Biochemist: The target is a methylated-DNA--protein-cysteine methyltransferase from Fibrobacter: MNFSDSRFTTIAHRNLWGEWTFVFEKSKLCSLRYTGEGVPSSVQACAYAEPDMVQTLSSTVARAYRKAVQQLNLYLTGKLQEFSLPLKVYGTDFQMKVWEAITQIPYGETRTYQQVAEAVGEPRATRAVGAALRANPLQIILPCHRVVGKGGSLVGYALGLDLKRRLLVIEGAIPQELLLE

The starting minibinder has 68 residues: SSSSSLDEITPFGLTIRELIFILTQMDSVVFDMLEELEESGDDEENKELREILDQMDKAFDALLDYFQ

Computed backbone of the complex, before any changes:
Amino acid sequence: MNFSDSRFTTIAHRNLWGEWTFVFEKSKLCSLRYTGEGVPSSVQACAYAEPDMVQTLSSTVARAYRKAVQQLNLYLTGKLQEFSLPLKVYGTDFQMKVWEAITQIPYGETRTYQQVAEAVGEPRATRAVGAALRANPLQIILPCHRVVGKGGSLVGYALGLDLKRRLLVIEGAIPQELLLE
Amino acid sequence: SSSSSLDEITPFGLTIRELIFILTQMDSVVFDMLEELEESGDDEENKELREILDQMDKAFDALLDYFQ
């Protein structure tokens, strides 16, 4: 999905983890991505806002942004297990099936790519499942980090293995000792 | 650890973790109601309700910020 249309508002948020980019369509969150320090300037063109600049947005977007940031920060500190935000998800029929299936994976648990492929009725489509997970527009909220390789192998995460490991440790799905790898 | 502090029982008989969850759910309901009022347009019949919901929104934001 291309979010450069004028109906979308793109906002960058910084915390101790780095930079997170939010995209809103009115009150609905369409995209959440960890963008780190390497975000291209053109991605930030629509509306780049620090928390103190949120007052320059419409009241609708500003309120949605505050709620999203608040829940993200509570999740990242281990205080929130379930997001409660208005979402708008764009994707193909297959992508939507995969993203719905991963939403059913409980906090603190994992599933394999094969298990997700079976859950969506396409047991031979593990590579296509991996592609759908890399296209996930709502990182963390659609919990692609809970999908792991056979034997718990951490592969195929779009943001890199360090972020995936850290998220799984927050949830108690893997022991903290594994963050040092 | 912050995980063990989340299991402390508040004076309300809930753990801090349970309180955060409930506050988040109530905040979400208030947010949805405010969005529906904004979509209905300027309505003087709903002015008092909007003011109450705005106060609730501010209160839940402040309470959740306390736990950050």

Where do they meet?

Structural biologist: Two binder helices cover the target's helical stretch from Ser59 to Leu74, plus loops carrying Ser27 and Gly78 to Pro86. Target Arg63, Arg66 and Lys67 form a positive patch facing binder carboxylates. Every structure and binding outcome here is computed, not measured.

Biochemist: What does p.Phe31Trp/p.Asp61Thr do to the binder?

Structural biologist: Predicted affinity decreases sharply, and no reliable complex emerges. Phe31, on the first helix, nestles among target Ser27, Arg63, Ala64, Lys67 and Pro86; Asp61, on the second, pairs with target Arg66 and Lys67. A bulkier ring, a lost charge or both could be responsible.

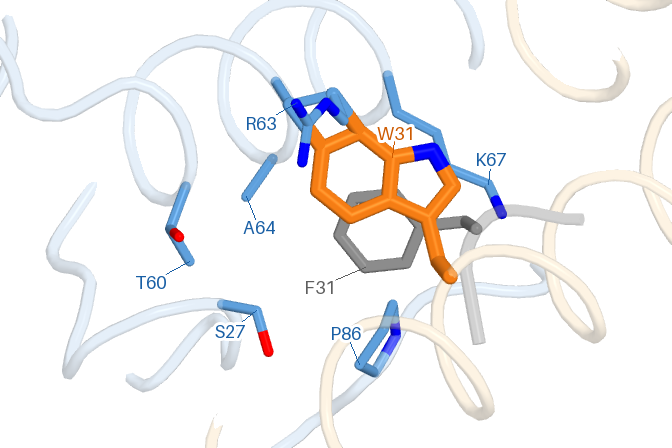
The p.Phe31Trp site near target Arg63, Ala64 and Pro86, with the old side chain gray, the new one orange and target residues blue. Each close-up shows one of several predicted models, with close polar atoms joined by dashes; the description keeps to bonds found in a majority of the models.

Biochemist: And p.Leu34Tyr/p.Glu35Asp?

Structural biologist: The pair is predicted to be harmless, but isn't kept. Tyr34 rests against target Arg63 as leucine did, and the shorter Asp35 still hydrogen-bonds to target Ser27.

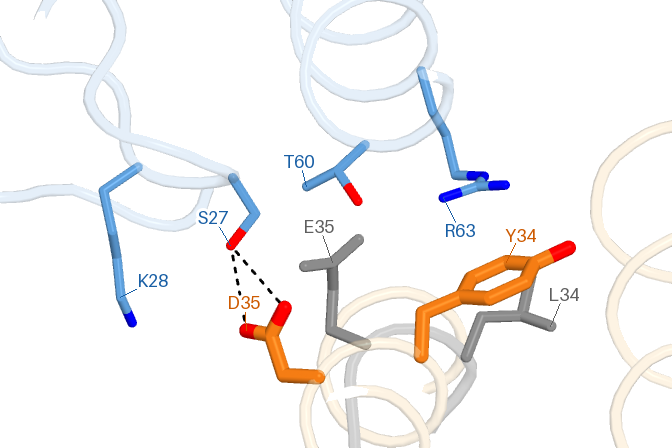
The p.Leu34Tyr/p.Glu35Asp sites near target Ser27 and Arg63.

Biochemist: How about p.Phe31His alone?

Structural biologist: That is predicted to be harmful, and the binder's placement becomes uncertain. A smaller, polar ring probably matches target Ala64 and Pro86 less well than phenylalanine does.

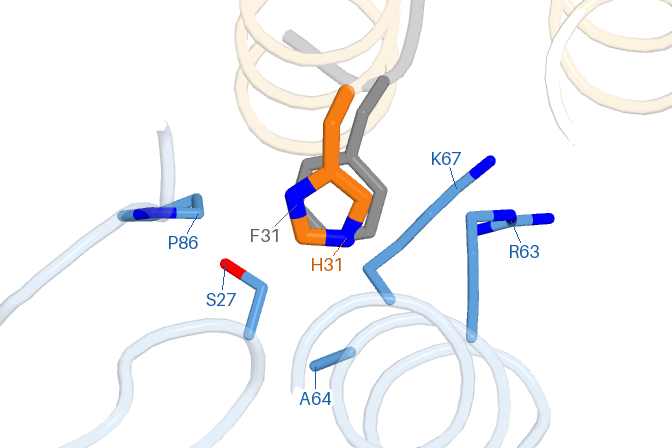
The p.Phe31His site with target Ala64 and Pro86.

Biochemist: What about p.Ser2Leu?

Structural biologist: Predicted affinity is essentially unchanged. Neither residue makes lasting target contact from the binder's N-terminal loop, so serine stays.

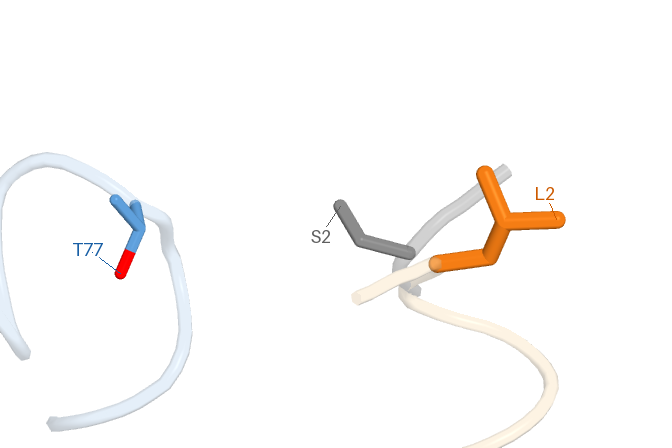
The p.Ser2Leu site with target Thr77.

Biochemist: What happens with p.Glu35Arg/p.Glu38Arg?

Structural biologist: It is predicted to be very harmful, leaving no dependable binding geometry. These first-helix glutamates hydrogen-bonded to target Ser27 and Thr60, and Glu38 paired with target Arg63. Two arginines would plausibly repel that positive patch.

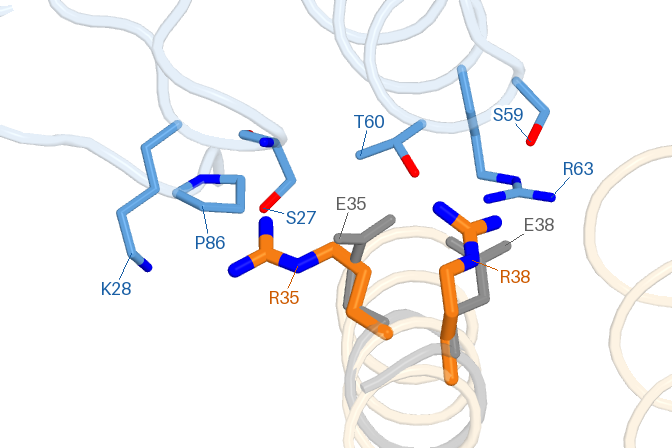
The p.Glu35Arg/p.Glu38Arg variant overlaid on the earlier pose, near target Ser27, Thr60 and Arg63.

Biochemist: And p.Ile20Val/p.Glu35Asp?

Structural biologist: Predicted affinity increases greatly, making this the working design. On the first helix, Ile20 touched target Lys79; Val20 also reaches Leu80. Asp35 keeps the bond to target Ser27, while binder Leu6 gains contact with target Gly78, and binder Ile16 and Arg17 with target Lys79. The smaller valine may let the helix settle against this loop, though neither mutation appears alone.

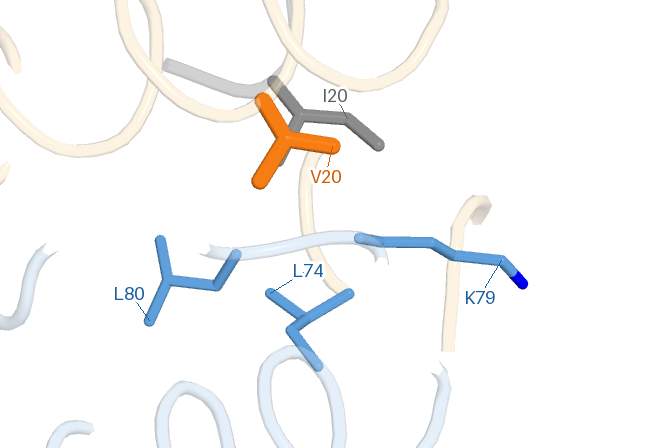
The p.Ile20Val site with target Leu74, Lys79 and Leu80.

Biochemist: From there, p.Leu6Tyr/p.Glu38Ile?

Structural biologist: Predicted affinity decreases. In the binder's N-terminal loop, Tyr6 adds target Thr77 to leucine's contacts with Gly78 and Lys79. But Ile38 cannot hydrogen-bond to target Thr60 and only grazes it, and binder Ile16, Thr24 and Gln68 each lose a contact. Either mutation could contribute.

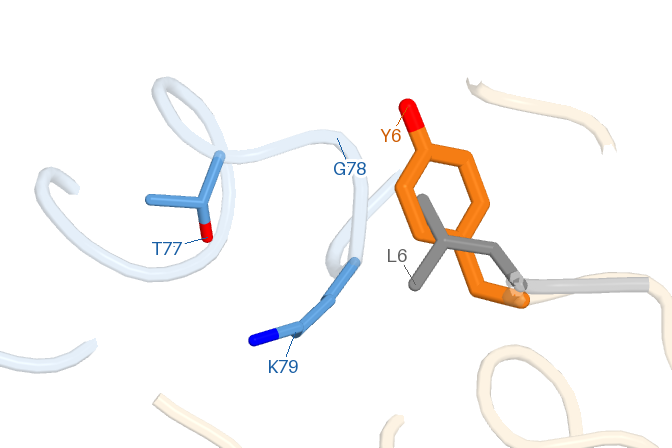
The p.Leu6Tyr site with target Thr77, Gly78 and Lys79.

Biochemist: What of p.Arg17Gln/p.Thr24Trp?

Structural biologist: A steep decrease in predicted affinity follows, with no trustworthy pose. Arg17 bonded to the backbone of target Gly78 and lay against Lys79 and Gln81. Further along the first helix, Thr24 fitted against target Gln71 and Leu80, where tryptophan may be too large.

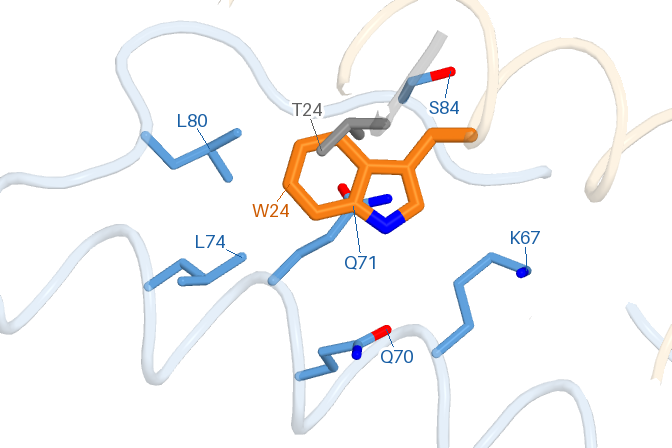
The p.Thr24Trp site near target Gln71 and Leu80.

Biochemist: And p.Arg17Glu/p.Phe31Asp?

Structural biologist: This design is predicted to be severely harmful, and its docking is unresolved. It reverses the charge beside the target's Gly78 loop and swaps the binder's central ring for a carboxylate, which is probably costly to bury against target Ala64 and Pro86.

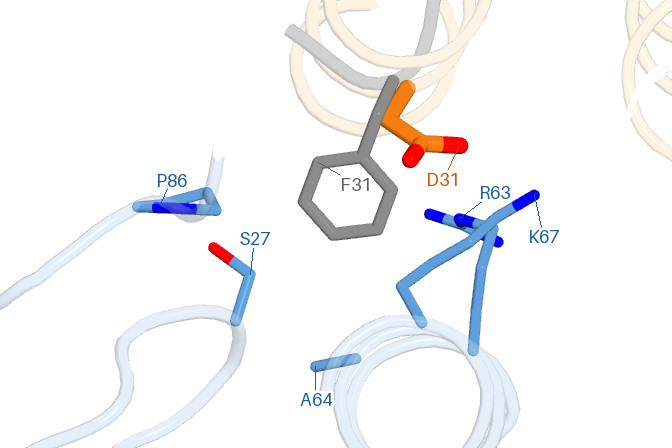
The p.Phe31Asp site near target Arg63, Ala64 and Pro86.

Biochemist: What about p.Phe31Asn/p.Leu64Asn?

Structural biologist: Predicted affinity decreases drastically, again without a credible complex. Leu64, on the second helix, lay against target Gln70 and Leu74. Small polar amides at both positions presumably sacrifice hydrophobic packing from each helix.

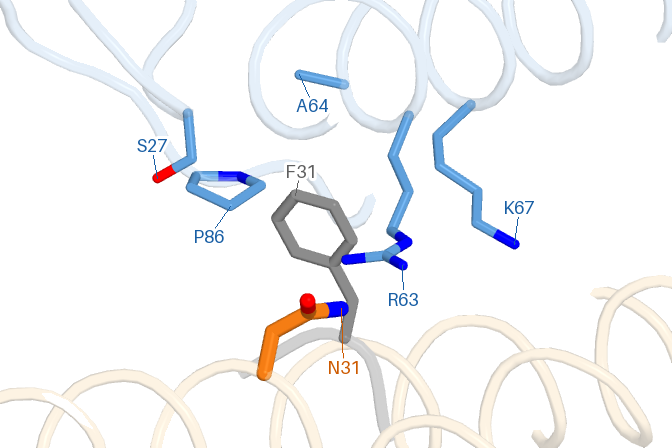
The p.Phe31Asn variant superimposed on the earlier pose, near target Ala64 and Pro86.

Biochemist: How does p.Arg17Tyr/p.Phe21Gln fare?

Structural biologist: It is predicted to be strongly harmful. Tyr17 hydrogen-bonds to target Gln81 but loses arginine's contacts with Gly78 and Lys79. Phe21 only brushed target Glu82, whereas Gln21 bonds to the backbone of Lys79 and Gln81. Meanwhile binder Ile16 leaves target Lys79, and binder Val20 shifts from target Lys79 and Leu80 to Leu74. The new bonds apparently don't repay the disturbed packing.

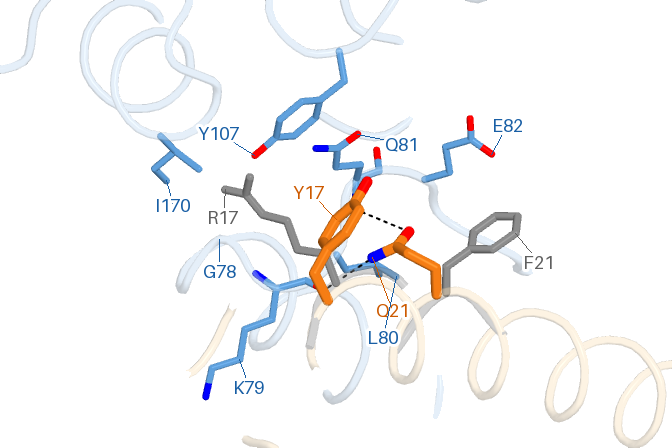
The p.Arg17Tyr/p.Phe21Gln sites along target Gly78 to Glu82.

Biochemist: And p.Glu38Phe/p.Arg50Lys?

Structural biologist: The decrease in predicted affinity is large. Phe38 leans on target Arg63 instead of bonding to Thr60, and binder Ile16 and Arg17 lose their packing against target Lys79. Second-helix position 50 has no persistent contact either way, so suspicion falls on losing Glu38, though that isn't isolated.

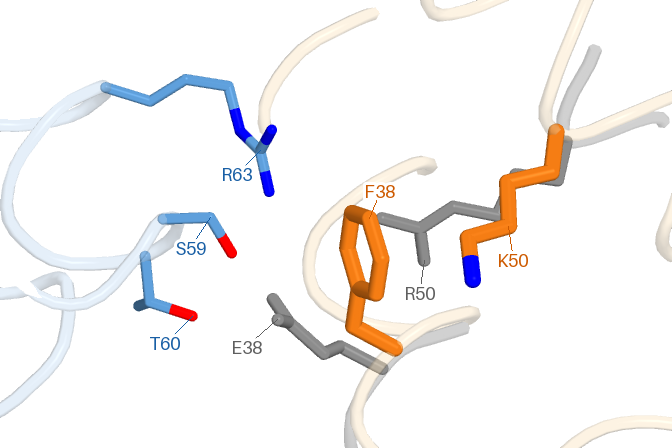
The p.Glu38Phe/p.Arg50Lys sites with target Thr60 and Arg63.

Biochemist: What does p.Thr24Val do?

Structural biologist: It is predicted to be helpful and joins the working design. Valine touches the same target residues, Gln71 and Leu80. It keeps threonine's shape with a methyl replacing the hydroxyl, which probably suits the nonpolar leucine better.

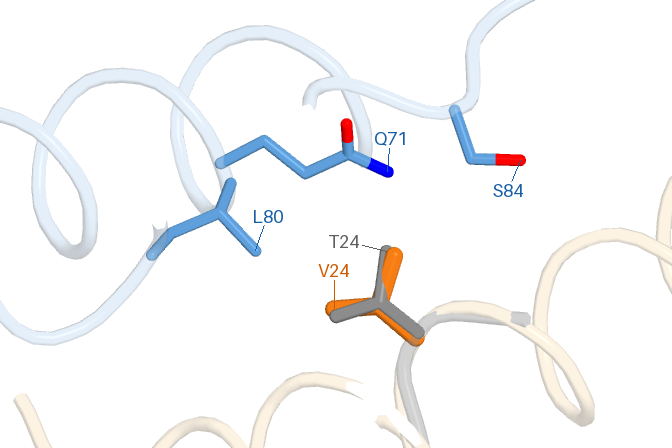
The p.Thr24Val site with target Gln71 and Leu80.

Biochemist: Then p.Ser5Glu/p.Phe31His?

Structural biologist: Here predicted affinity decreases. Loop position 5 stays free of stable target contacts. His31 retains target Arg63, Ala64 and Pro86 but loses Ser27 and Lys67, suggesting it fills the site less completely.

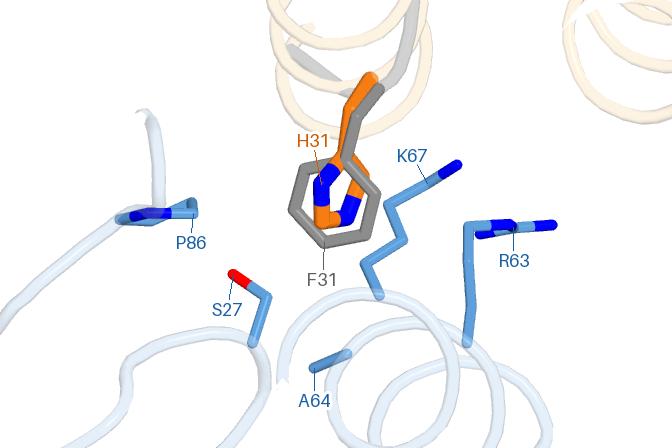
The p.Phe31His site with target Ser27, Arg63 and Lys67.

Biochemist: And p.Leu6Ala/p.Asp27Ser?

Structural biologist: Predicted affinity increases, and both mutations enter the working design. Ala6 keeps target Lys79 but lets go of Gly78. On the first helix, the binder's new Ser27 hydrogen-bonds to target Lys67, replacing a salt bridge. Binder Arg17 and Val20 also lose contacts with the target's Gly78–Lys79 stretch, so the contacts don't explain the gain.

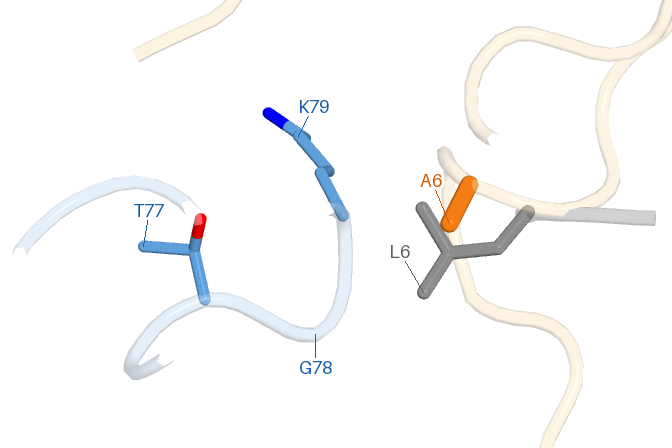
The p.Leu6Ala site with target Gly78 and Lys79.

Biochemist: What about p.Phe31His/p.Phe67Leu?

Structural biologist: The combination is predicted to be very harmful, and the binder sits differently. His31 hydrogen-bonds to target Ser27 and touches Lys28, Thr60 and Pro86, abandoning Arg63, Ala64 and Lys67. At the second helix's end, Leu67 lacks Phe67's backbone hydrogen bond with target Lys79. Those losses may reflect the altered pose.

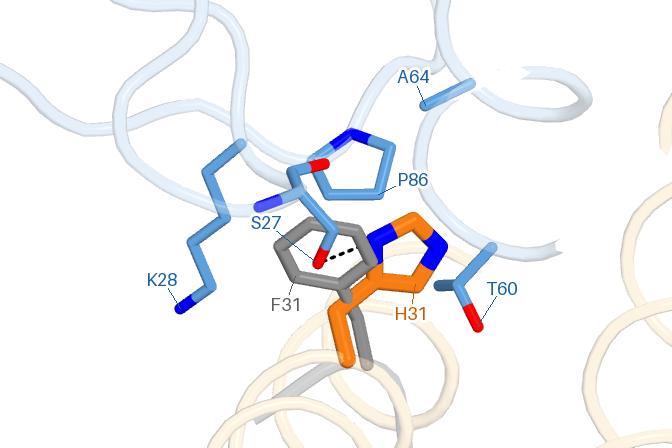
The p.Phe31His site near target Ser27, Lys28 and Thr60, with the old binder overlaid on the new pose.

Biochemist: And p.Gln25Lys/p.Phe31His?

Structural biologist: Together they are predicted to be harmless, though not adopted. First-helix Gln25 hardly reached target Ser84; Lys25 bonds to it and pairs with target Glu82. His31 keeps most of phenylalanine's contacts and hydrogen-bonds to target Arg63, which trades binder Asp54 and Asp57 for Asp35. Binder Ser28 loses a bond to target Ser84. Lysine may be offsetting a cost from histidine.

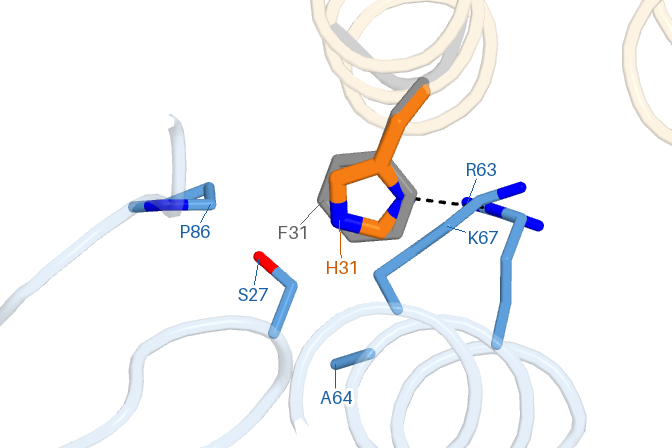
The p.Phe31His site with target Arg63, Ala64, Lys67 and Pro86.

Biochemist: What about p.Gln25Lys/p.Phe67Leu?

Structural biologist: Predicted affinity holds steady, so the working design stands. Lys25 again engages target Glu82 and Ser84. Leu67 keeps the backbone bond with target Lys79, and binder Gln68 adds another. However, binder Ser28, Glu38 and Asp57 lose links to target Ser84, Arg63 and Arg66, respectively, perhaps cancelling those gains.

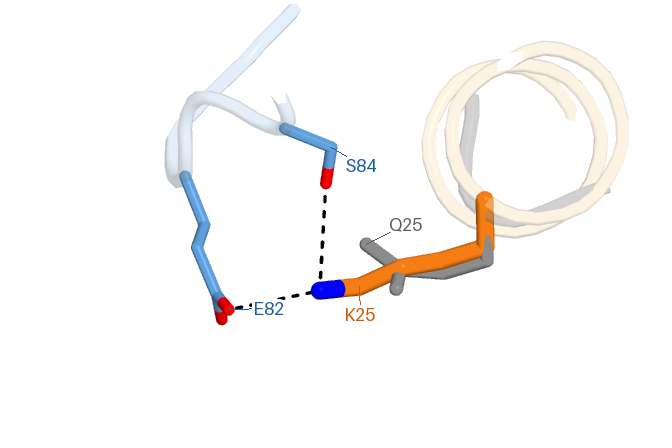
The p.Gln25Lys site with target Glu82 and Ser84.

Biochemist: Which design is best overall?

Structural biologist: The one carrying p.Leu6Ala/p.Ile20Val/p.Thr24Val/p.Asp27Ser/p.Glu35Asp, with a confidently modelled interface and predicted affinity far above the start: SSSSSADEITPFGLTIRELVFILVQMSSVVFDMLDELEESGDDEENKELREILDQMDKAFDALLDYFQ

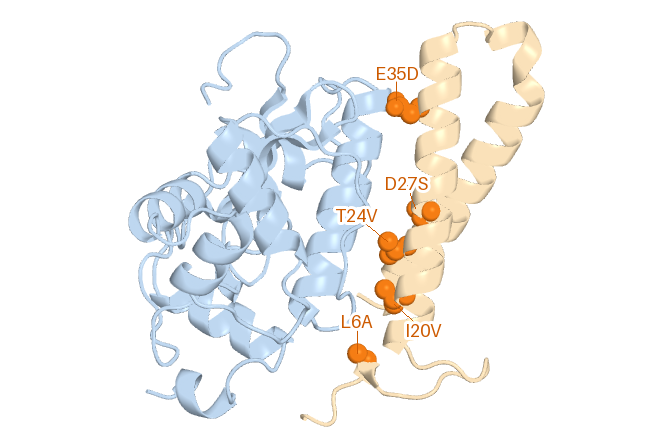
The final complex, with the target pale blue, the binder pale orange and side chains that differ from the start as orange spheres.

Biochemist: So what does this target want?

Structural biologist: The predictions favor phenylalanine at binder position 31, against target Arg63, Ala64, Lys67 and Pro86. They favor compact hydrophobic residues near target Leu80, with valines at binder positions 20 and 24, although only Val24 is supported in isolation. The best design also keeps binder Leu64 against target Leu74, and binder Arg17 against target Gln81.

Around that packing, binder Glu38, Asp54, Asp57 and Asp61 meet the target's positive patch, while binder Ser27, Ser28 and Asp35 hydrogen-bond to target Lys67, Ser84 and Ser27, respectively.

The predictions argue against small polar residues at binder position 31, where histidine at best breaks even alongside Lys25. With less certainty, because these mutations come in pairs, they also discourage tryptophan at 24 or 31, arginines at 35 and 38, and replacing Arg17, Glu38, Asp61 or Leu64.